# Mutating a minibinder against Parabacteroides SigE

The target was the ECF RNA polymerase sigma factor SigE from Parabacteroides.

Target sequence: MPAYHDNESDTDVLKDFSEILFSNEETIPSPETEYLRSLVWTELEIALAELPPEQQEIFELTELDGILVKEISKTTGVSVNTLLSRKHYAVEHLRKRLAGLYQDILYS

Starting binder: MSEEEEKELKKLLEKLQKQMEKEVKEIIEAGGSPEEIRELIRRFRLLESVLIYFINGEPPEEEIQ

Structure prediction before any mutation:
């Protein structure tokens, strides 16, 4: 599958997030930039806390603590496939919340 | 993921890393605790992880083995 895709919104999304988080002013962030950063952090923390405990745990252990799924499976007795399924749902939830926040910031 | 998307993601991640380092220094100068630093680092890793998945849309496959 070619790496190219015709969804220019992904590149635009990254540029928009960079502007939201760091503004066009490279030296001094504005009060609005500081507020928007706080909204992003708060939204993601809330979204993480909304997850069922087992989904939150697998996301945190793998993505934040860097622990391999195989190691978690060995320690907990939960299959690799179940752990990956839990992680998939956690990731999708967080992506949806970030996308929703992105739209709220740009279109509110 | 296209080369242009990868380039923009790397630029954003570098800015996040620099911002995290700045805020760690500010916590240290304010006499903050190691727990505050760990929580700050976890917040940045959370955002970085979600951004990476936002672009890629796939779970890490090398963890299956």
């Amino acid at each position: 599958m070619p790496a190219y895709h015709d969804n220019e919104s992904d590149t635009d999304v990254l540029k928009d997030f960079s502007e939201i988080l760091f503004s066009n002013e490279e030296t001094i962030p504005s009060p609005e930039t500081e507020y928007l950063r706080s909204l992003v952090w708060t939204e993601l923390e809330i979204a993480l806390a909304e997850l069922p405990p087992e989904q939150q745990e697998i996301f945190e252990l793998t993505e934040l603590d860097g622990i391999l799924v195989k190691e978690i499976s060995k320690t907990t007795g939960v299959s690799v496939n179940t752990l990956l399924s839990r992680k998939h749902y956690a990731v999708e939830h967080l992506r949806k919340r970030l996308a929703g926040l992105y739209q709220d910031i740009l279109y509110s | 993921m296209s080369e242009e998307e990868e380039k923009e993601l790397k630029k954003l991640l570098e800015k996040l890393q620099k911002q995290m380092e700045k805020e760690v220094k500010e916590i240290i100068e304010a006499g903050g605790s190691p727990e505050e630093i760990r929580e700050l680092i976890r917040r940045f890793r959370l955002l970085e992880s979600v951004l990476i998945y936002f672009i890629n849309g796939e779970p890490p496959e090398e963890e299956i083995q």

All structures and changes in binding described here were computed, not measured.

## Round 1: M1→R + E5→D

The binder was changed by M1→R + E5→D, with no net effect on predicted binding. R1 formed a salt bridge with target D10, and D5 added hydrogen bonds to target T11. However, D5 still held a negative charge near D10, as E5 had. The parent was kept.

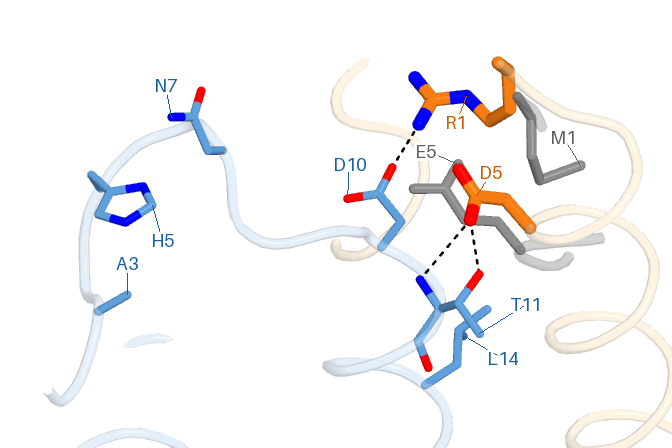
M1→R + E5→D near target D10 and T11, with old side chains gray, new ones orange and target residues blue. These views use one predicted model apiece and draw its polar contacts as dashes; some don't hold up in repeat predictions, and the text doesn't count them.

## Round 2: E63→D

E63→D left predicted binding level with the parent's. Binder E63 had rested on target V69 and paired with target K87, whereas the shorter aspartate scarcely reached either. That salt bridge seemed dispensable in this setting, and the parent stayed.

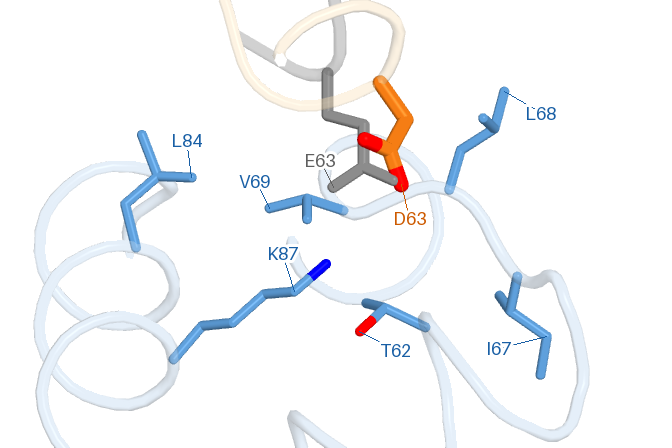
E63→D beside target V69, L84 and K87.

## Round 3: I64→L

With I64→L, the variant was expected to match the parent as a binder. Both isomers lay against target L84, suggesting that this hydrophobic contact tolerated either shape. Binder R42 also gained a salt bridge to target E45, but the mutation was not retained.

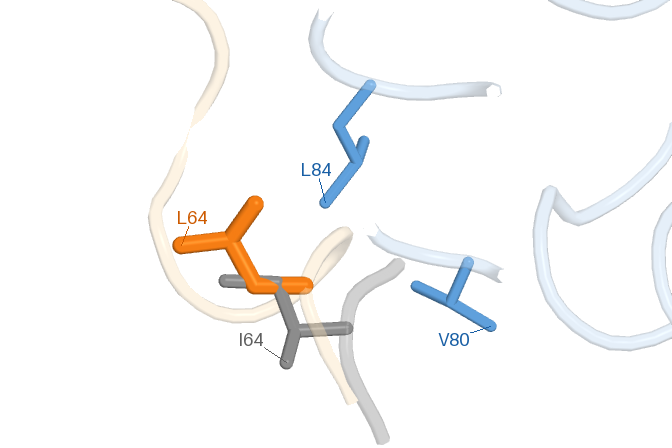
I64→L next to target V80 and L84.

## Round 4: R42→K + F44→I + R45→W + G57→Y

When R42→K + F44→I + R45→W + G57→Y was introduced, the predicted complex was far weaker. In the parent, R42 had paired with target E60, F44 had leaned on target W41, and R45 had hydrogen-bonded to the backbone of target L64. G57 had only grazed the target. The variant could not be placed reliably, so no one mutation could be blamed, and it was discarded.

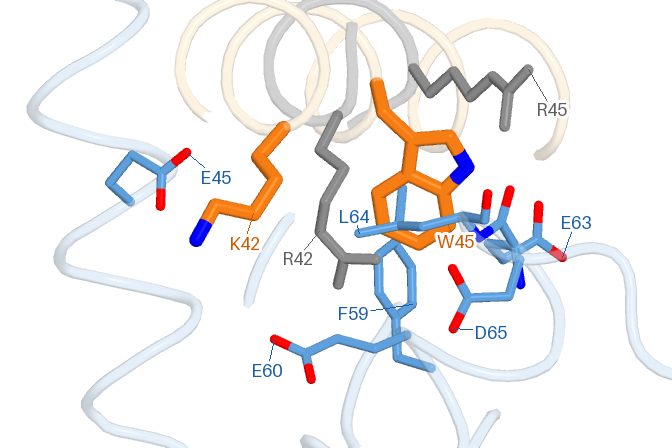
R42→K and R45→W, laid onto the parent's pose near target E60, L64 and D65.

## Round 5: I55→V

The mutation I55→V brought no net change in modelled binding. One carbon smaller, valine gave up contact with target D10 but kept target L14, probably the more useful partner for a nonpolar side chain. The parent stood.

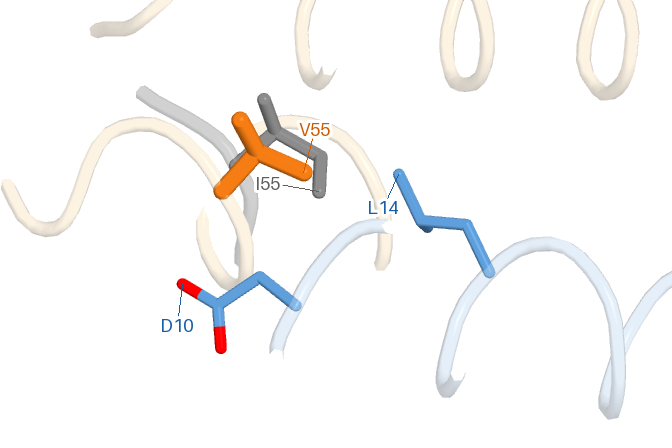
I55→V beside target D10 and L14.

## Round 6: V50→T + E58→Y + P60→H + E63→W

V50→T + E58→Y + P60→H + E63→W was a predicted improvement on the parent. T50, similar in shape to valine, kept target L94 and L98 and added L44. Where E58 had made no lasting contact, Y58 lay against target H88 and V91.

H60 only brushed the target, W63 found no stable partner, and binder Y53 lost its hydrogen bond to target K87. The new aromatic packing was a plausible source of the gain, though this round did not isolate it. All four mutations were carried forward.

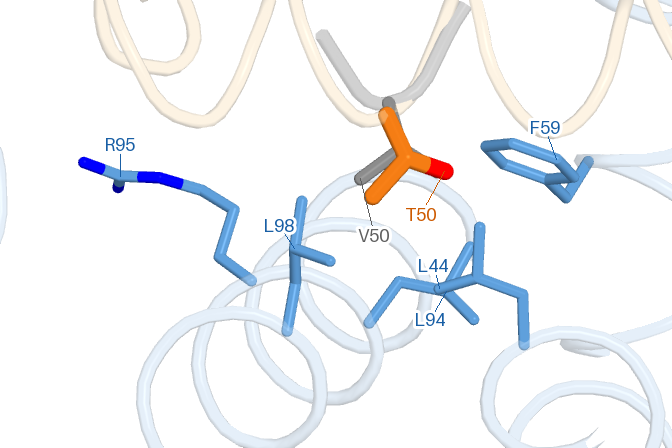
V50→T among target L44, L94 and L98.

## Round 7: Q19→E + F54→R

With Q19→E + F54→R, the parent was predicted to remain the better binder. E19 stayed on target F22 and gained a salt bridge to target R37. R54 paired with target D10 but abandoned the hydrophobic patch of V13, F17, L98 and A99 that F54 had covered. The new ion pairs apparently could not repay that lost burial, and both mutations were dropped.

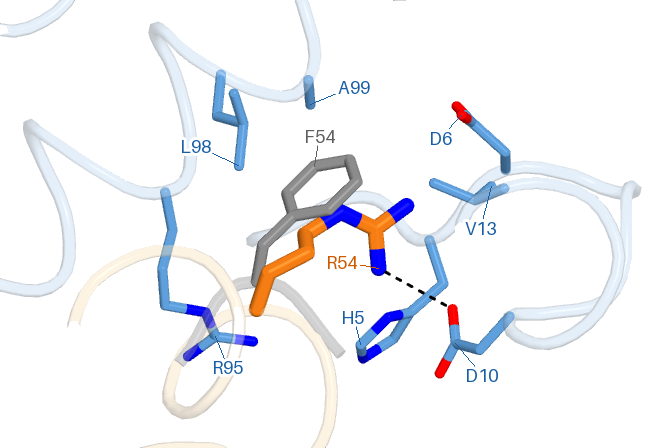
F54→R near target D10, V13, L98 and A99.

## Round 8: E4→S + K22→P + R43→V + F54→I

Once E4→S + K22→P + R43→V + F54→I was introduced, the modelled complex was much weaker, and its arrangement was uncertain. E4 had contributed little contact, but K22 had hydrogen-bonded to the backbone of target T27, and R43 had engaged target W41 and E45. Proline could have disrupted the binder's first helix, and isoleucine might have underfilled the site of F54. These causes could not be separated, and the parent was kept.

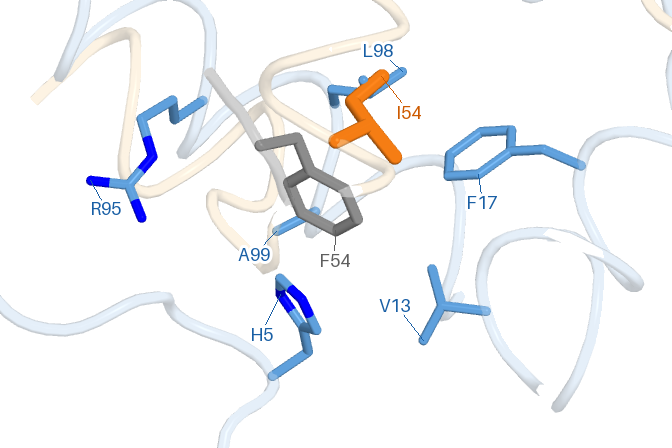
F54→I, laid onto the parent's pose beside target V13, F17 and L98.

## Round 9: W63→D

The binder was changed by W63→D, and predicted binding was enhanced. Unlike the unengaged tryptophan, D63 nestled against target V69, L84 and K87 and formed a salt bridge with K87, despite the like charge of target E63 nearby. Binder R38 also paired with target D65.

Aspartate had gained nothing in round 2, but there it replaced glutamate and had different neighbors, which may explain its looser fit. This variant became the parent.

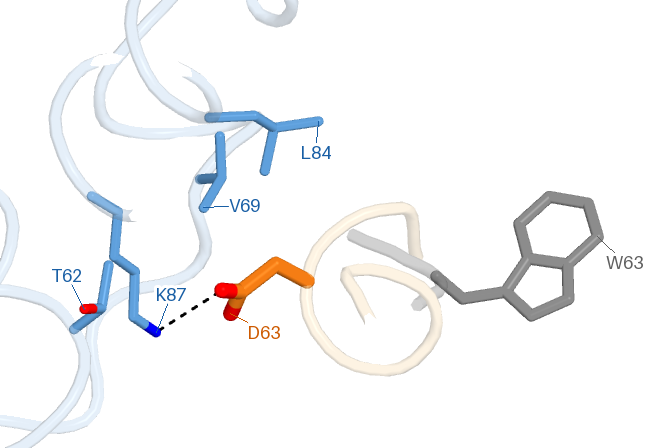
W63→D near target V69, L84 and K87, with the old binder laid onto the new pose.

## Round 10: Y58→D

Y58→D was a regression from the parent in predicted binding. The tyrosine ring had covered target K87, H88 and V91, while aspartate held on to none of them. Binder D63 also stopped packing against K87. This single mutation supported the idea that the ring had helped in round 6, and Y58 stayed.

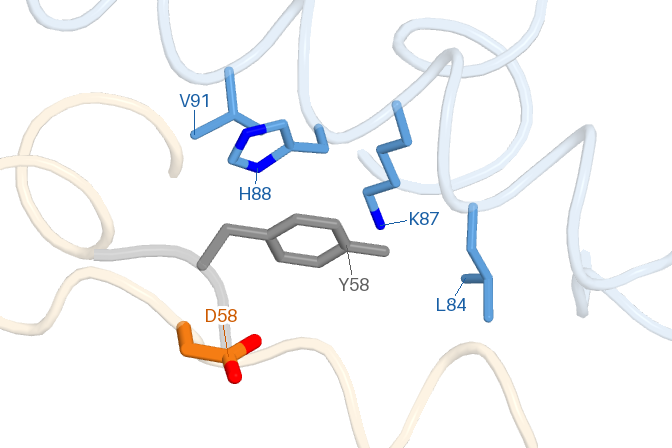
Y58→D beside target K87, H88 and V91.

## Round 11: L9→I + L12→F + R38→E + D63→E

With L9→I + L12→F + R38→E + D63→E, the parent was expected to be by far the better binder. I9 still touched target L14, and F12 extended its reach from target S18 and F22 to L14, F17 and L21. However, E38 lost the salt bridge to target D65, and binder E63 lost the one to target K87. Those losses may have outweighed the extra packing, and the set was rejected.

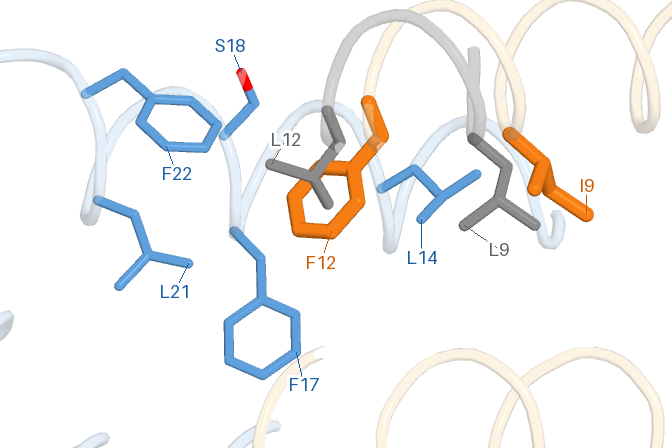
L9→I and L12→F along target L14, F17, L21 and F22.

## Round 12: E23→Q

When E23→Q was introduced, predicted binding was no different. Neither side chain made a persistent target contact, so removing the charge probably mattered little. Elsewhere, binder E8 reached target T11 and binder L16 reached target W41, without evident benefit. The parent remained.

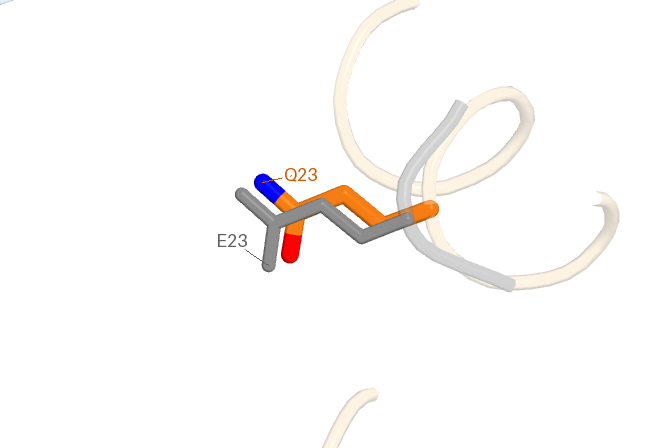
E23→Q, with no target residue close enough to be drawn.

## Round 13: E5→A + Q19→S + F54→Y + I55→V

The binder received E5→A + Q19→S + F54→Y + I55→V, with no net predicted effect. A5 removed the like charge near target D10 and hydrogen-bonded to target T11 through its backbone. S19 and V55 kept target F22 and L14, respectively. Y54 retained target V13, L98 and A99, but both it and binder L51 lost target F17. Gains and losses may have cancelled, and nothing was carried forward.

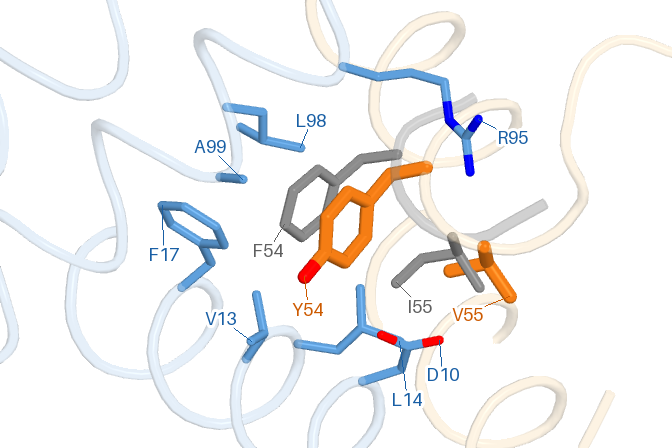
F54→Y and I55→V near target V13, L14, F17 and L98.

## Round 14: R38→K + R45→H

R38→K + R45→H fell behind the parent in computed binding. Although still positive, K38 did not keep the salt bridge to target D65. H45 lost the hydrogen bond to the backbone of target L64 and hardly touched that residue. Arginine's reach and multiple hydrogen-bond donors probably suited one or both sites, and both arginines stayed.

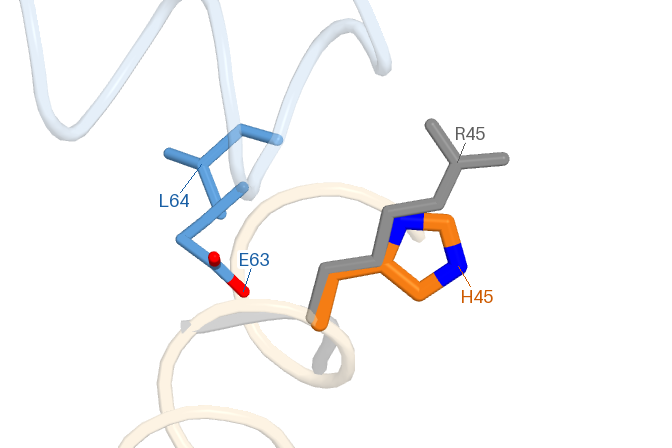
R45→H beside target E63 and L64.

## Round 15: E5→A + F54→Y + P59→N + I64→L

With E5→A + F54→Y + P59→N + I64→L, the variant was predicted to outperform the parent. A5 again removed the charge near target D10, and this time Y54 kept target F17 while adding H5. Binder L64 settled on target L84, which I64 had only skimmed in this parent. N59, like the proline, had no lasting contact, and binder R42 paired with target E60.

E5→A and F54→Y had brought no net gain in round 13, nor had I64→L in round 3, so the credit belonged to the combination. It became the parent.

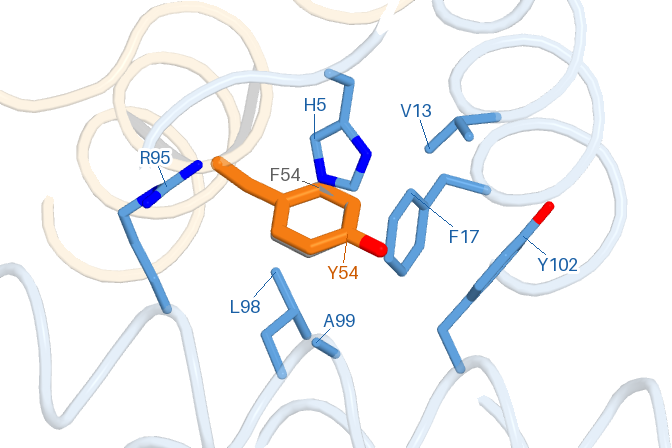
F54→Y among target H5, V13, F17, L98 and A99.

## Round 16: L12→Y + R43→Y + L51→I + D63→Y

When L12→Y + R43→Y + L51→I + D63→Y was introduced, the complex was predicted to be far weaker and had no dependable pose. The mutations removed the charges that had paired R43 with target E45 and D63 with target K87. They also reshaped the side chains facing target F22 (position 12) and F17 (position 51). Lost pairing or crowding might have been responsible, and the parent was retained.

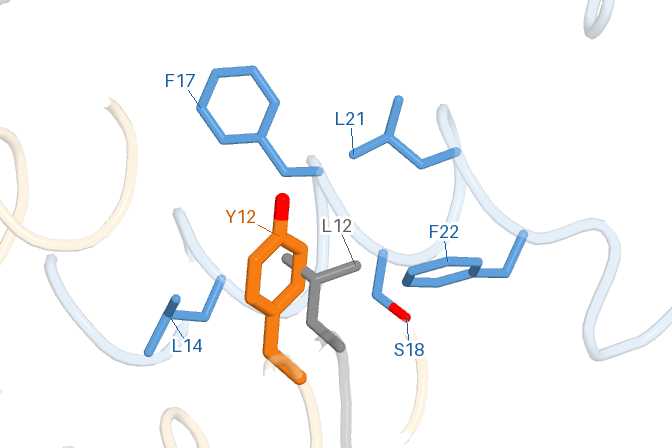
L12→Y, laid out near target S18, L21 and F22.

## Round 17: L51→F + I55→V

The binder was changed by L51→F + I55→V, and modelled binding strengthened. L51 had touched only target F17, whereas the larger ring also reached L21 and L98. V55 kept target L14, while both it and binder A5 let go of target D10. Since I55→V alone had been neutral in an earlier parent, fuller hydrophobic packing by F51 was the likelier cause. Both were carried forward.

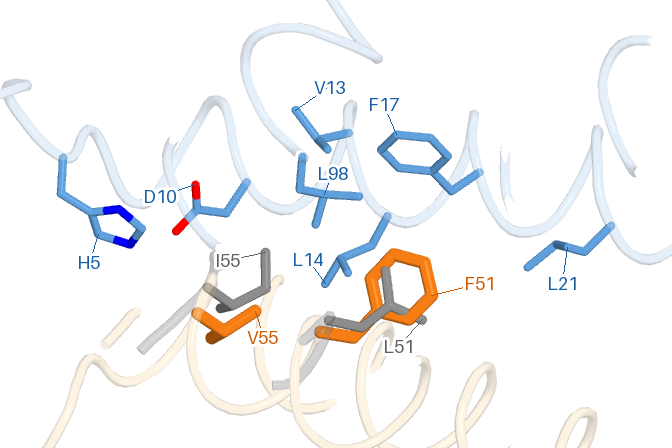
L51→F and I55→V near target L14, F17, L21 and L98.

## Round 18: R38→D + D63→M

R38→D + D63→M was a large predicted regression from the parent. D38 lost the salt bridge to target D65. M63 still touched target K87 but could not pair with its charge, and it lost V69 and L84. Binder Y53 also came away from target F59. As in round 11, positions 38 and 63 had changed together, so their separate costs were unknown. The parent stayed.

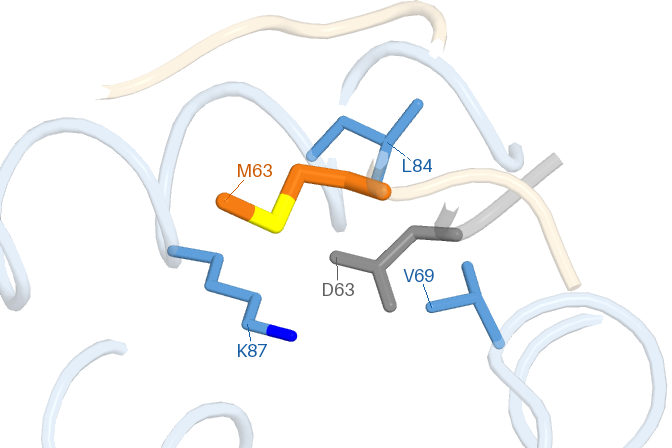
D63→M beside target V69, L84 and K87.

## What the predictions favored

The best design came from round 17 and was predicted to bind far better than the starting binder, with a confidently modelled interface.

Final binder: MSEEAEKELKKLLEKLQKQMEKEVKEIIEAGGSPEEIRELIRRFRLLESTFIYYVNGYNHEEDLQ

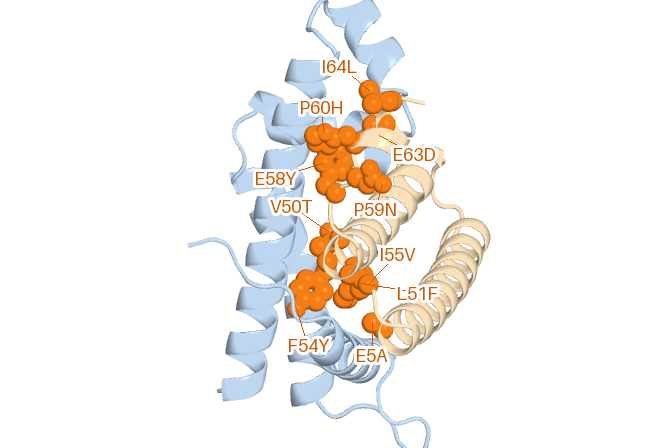
The whole final complex, with the target pale blue, the binder pale orange and side chains that differ from the start as orange spheres.

The predictions favored a largely hydrophobic core along the binder's second helix. L46, L47 and T50 covered target W41, L44, F59 and L94, while aromatic rings at 51, 53 and 54 spanned target V13, F17, L21, V91 and L98. Y53 also hydrogen-bonded to target E63. Flanking this core, binder L12 and L16 met target F22, and a ring at 58 covered target H88 and V91. Medium aliphatic residues sufficed at 55 and 64.

Around the core, the models favored arginines at binder positions 38, 42, 43 and 45, facing target E45, D65 and the L64 backbone. With Y58 present, they favored aspartate at 63, paired with target K87.

The changes to avoid were charged replacements for the rings at 54 and 58 and, with less certainty because they came in groups, loss of those arginines or proline within the first helix. Extra salt bridges alone did not guarantee better predicted binding.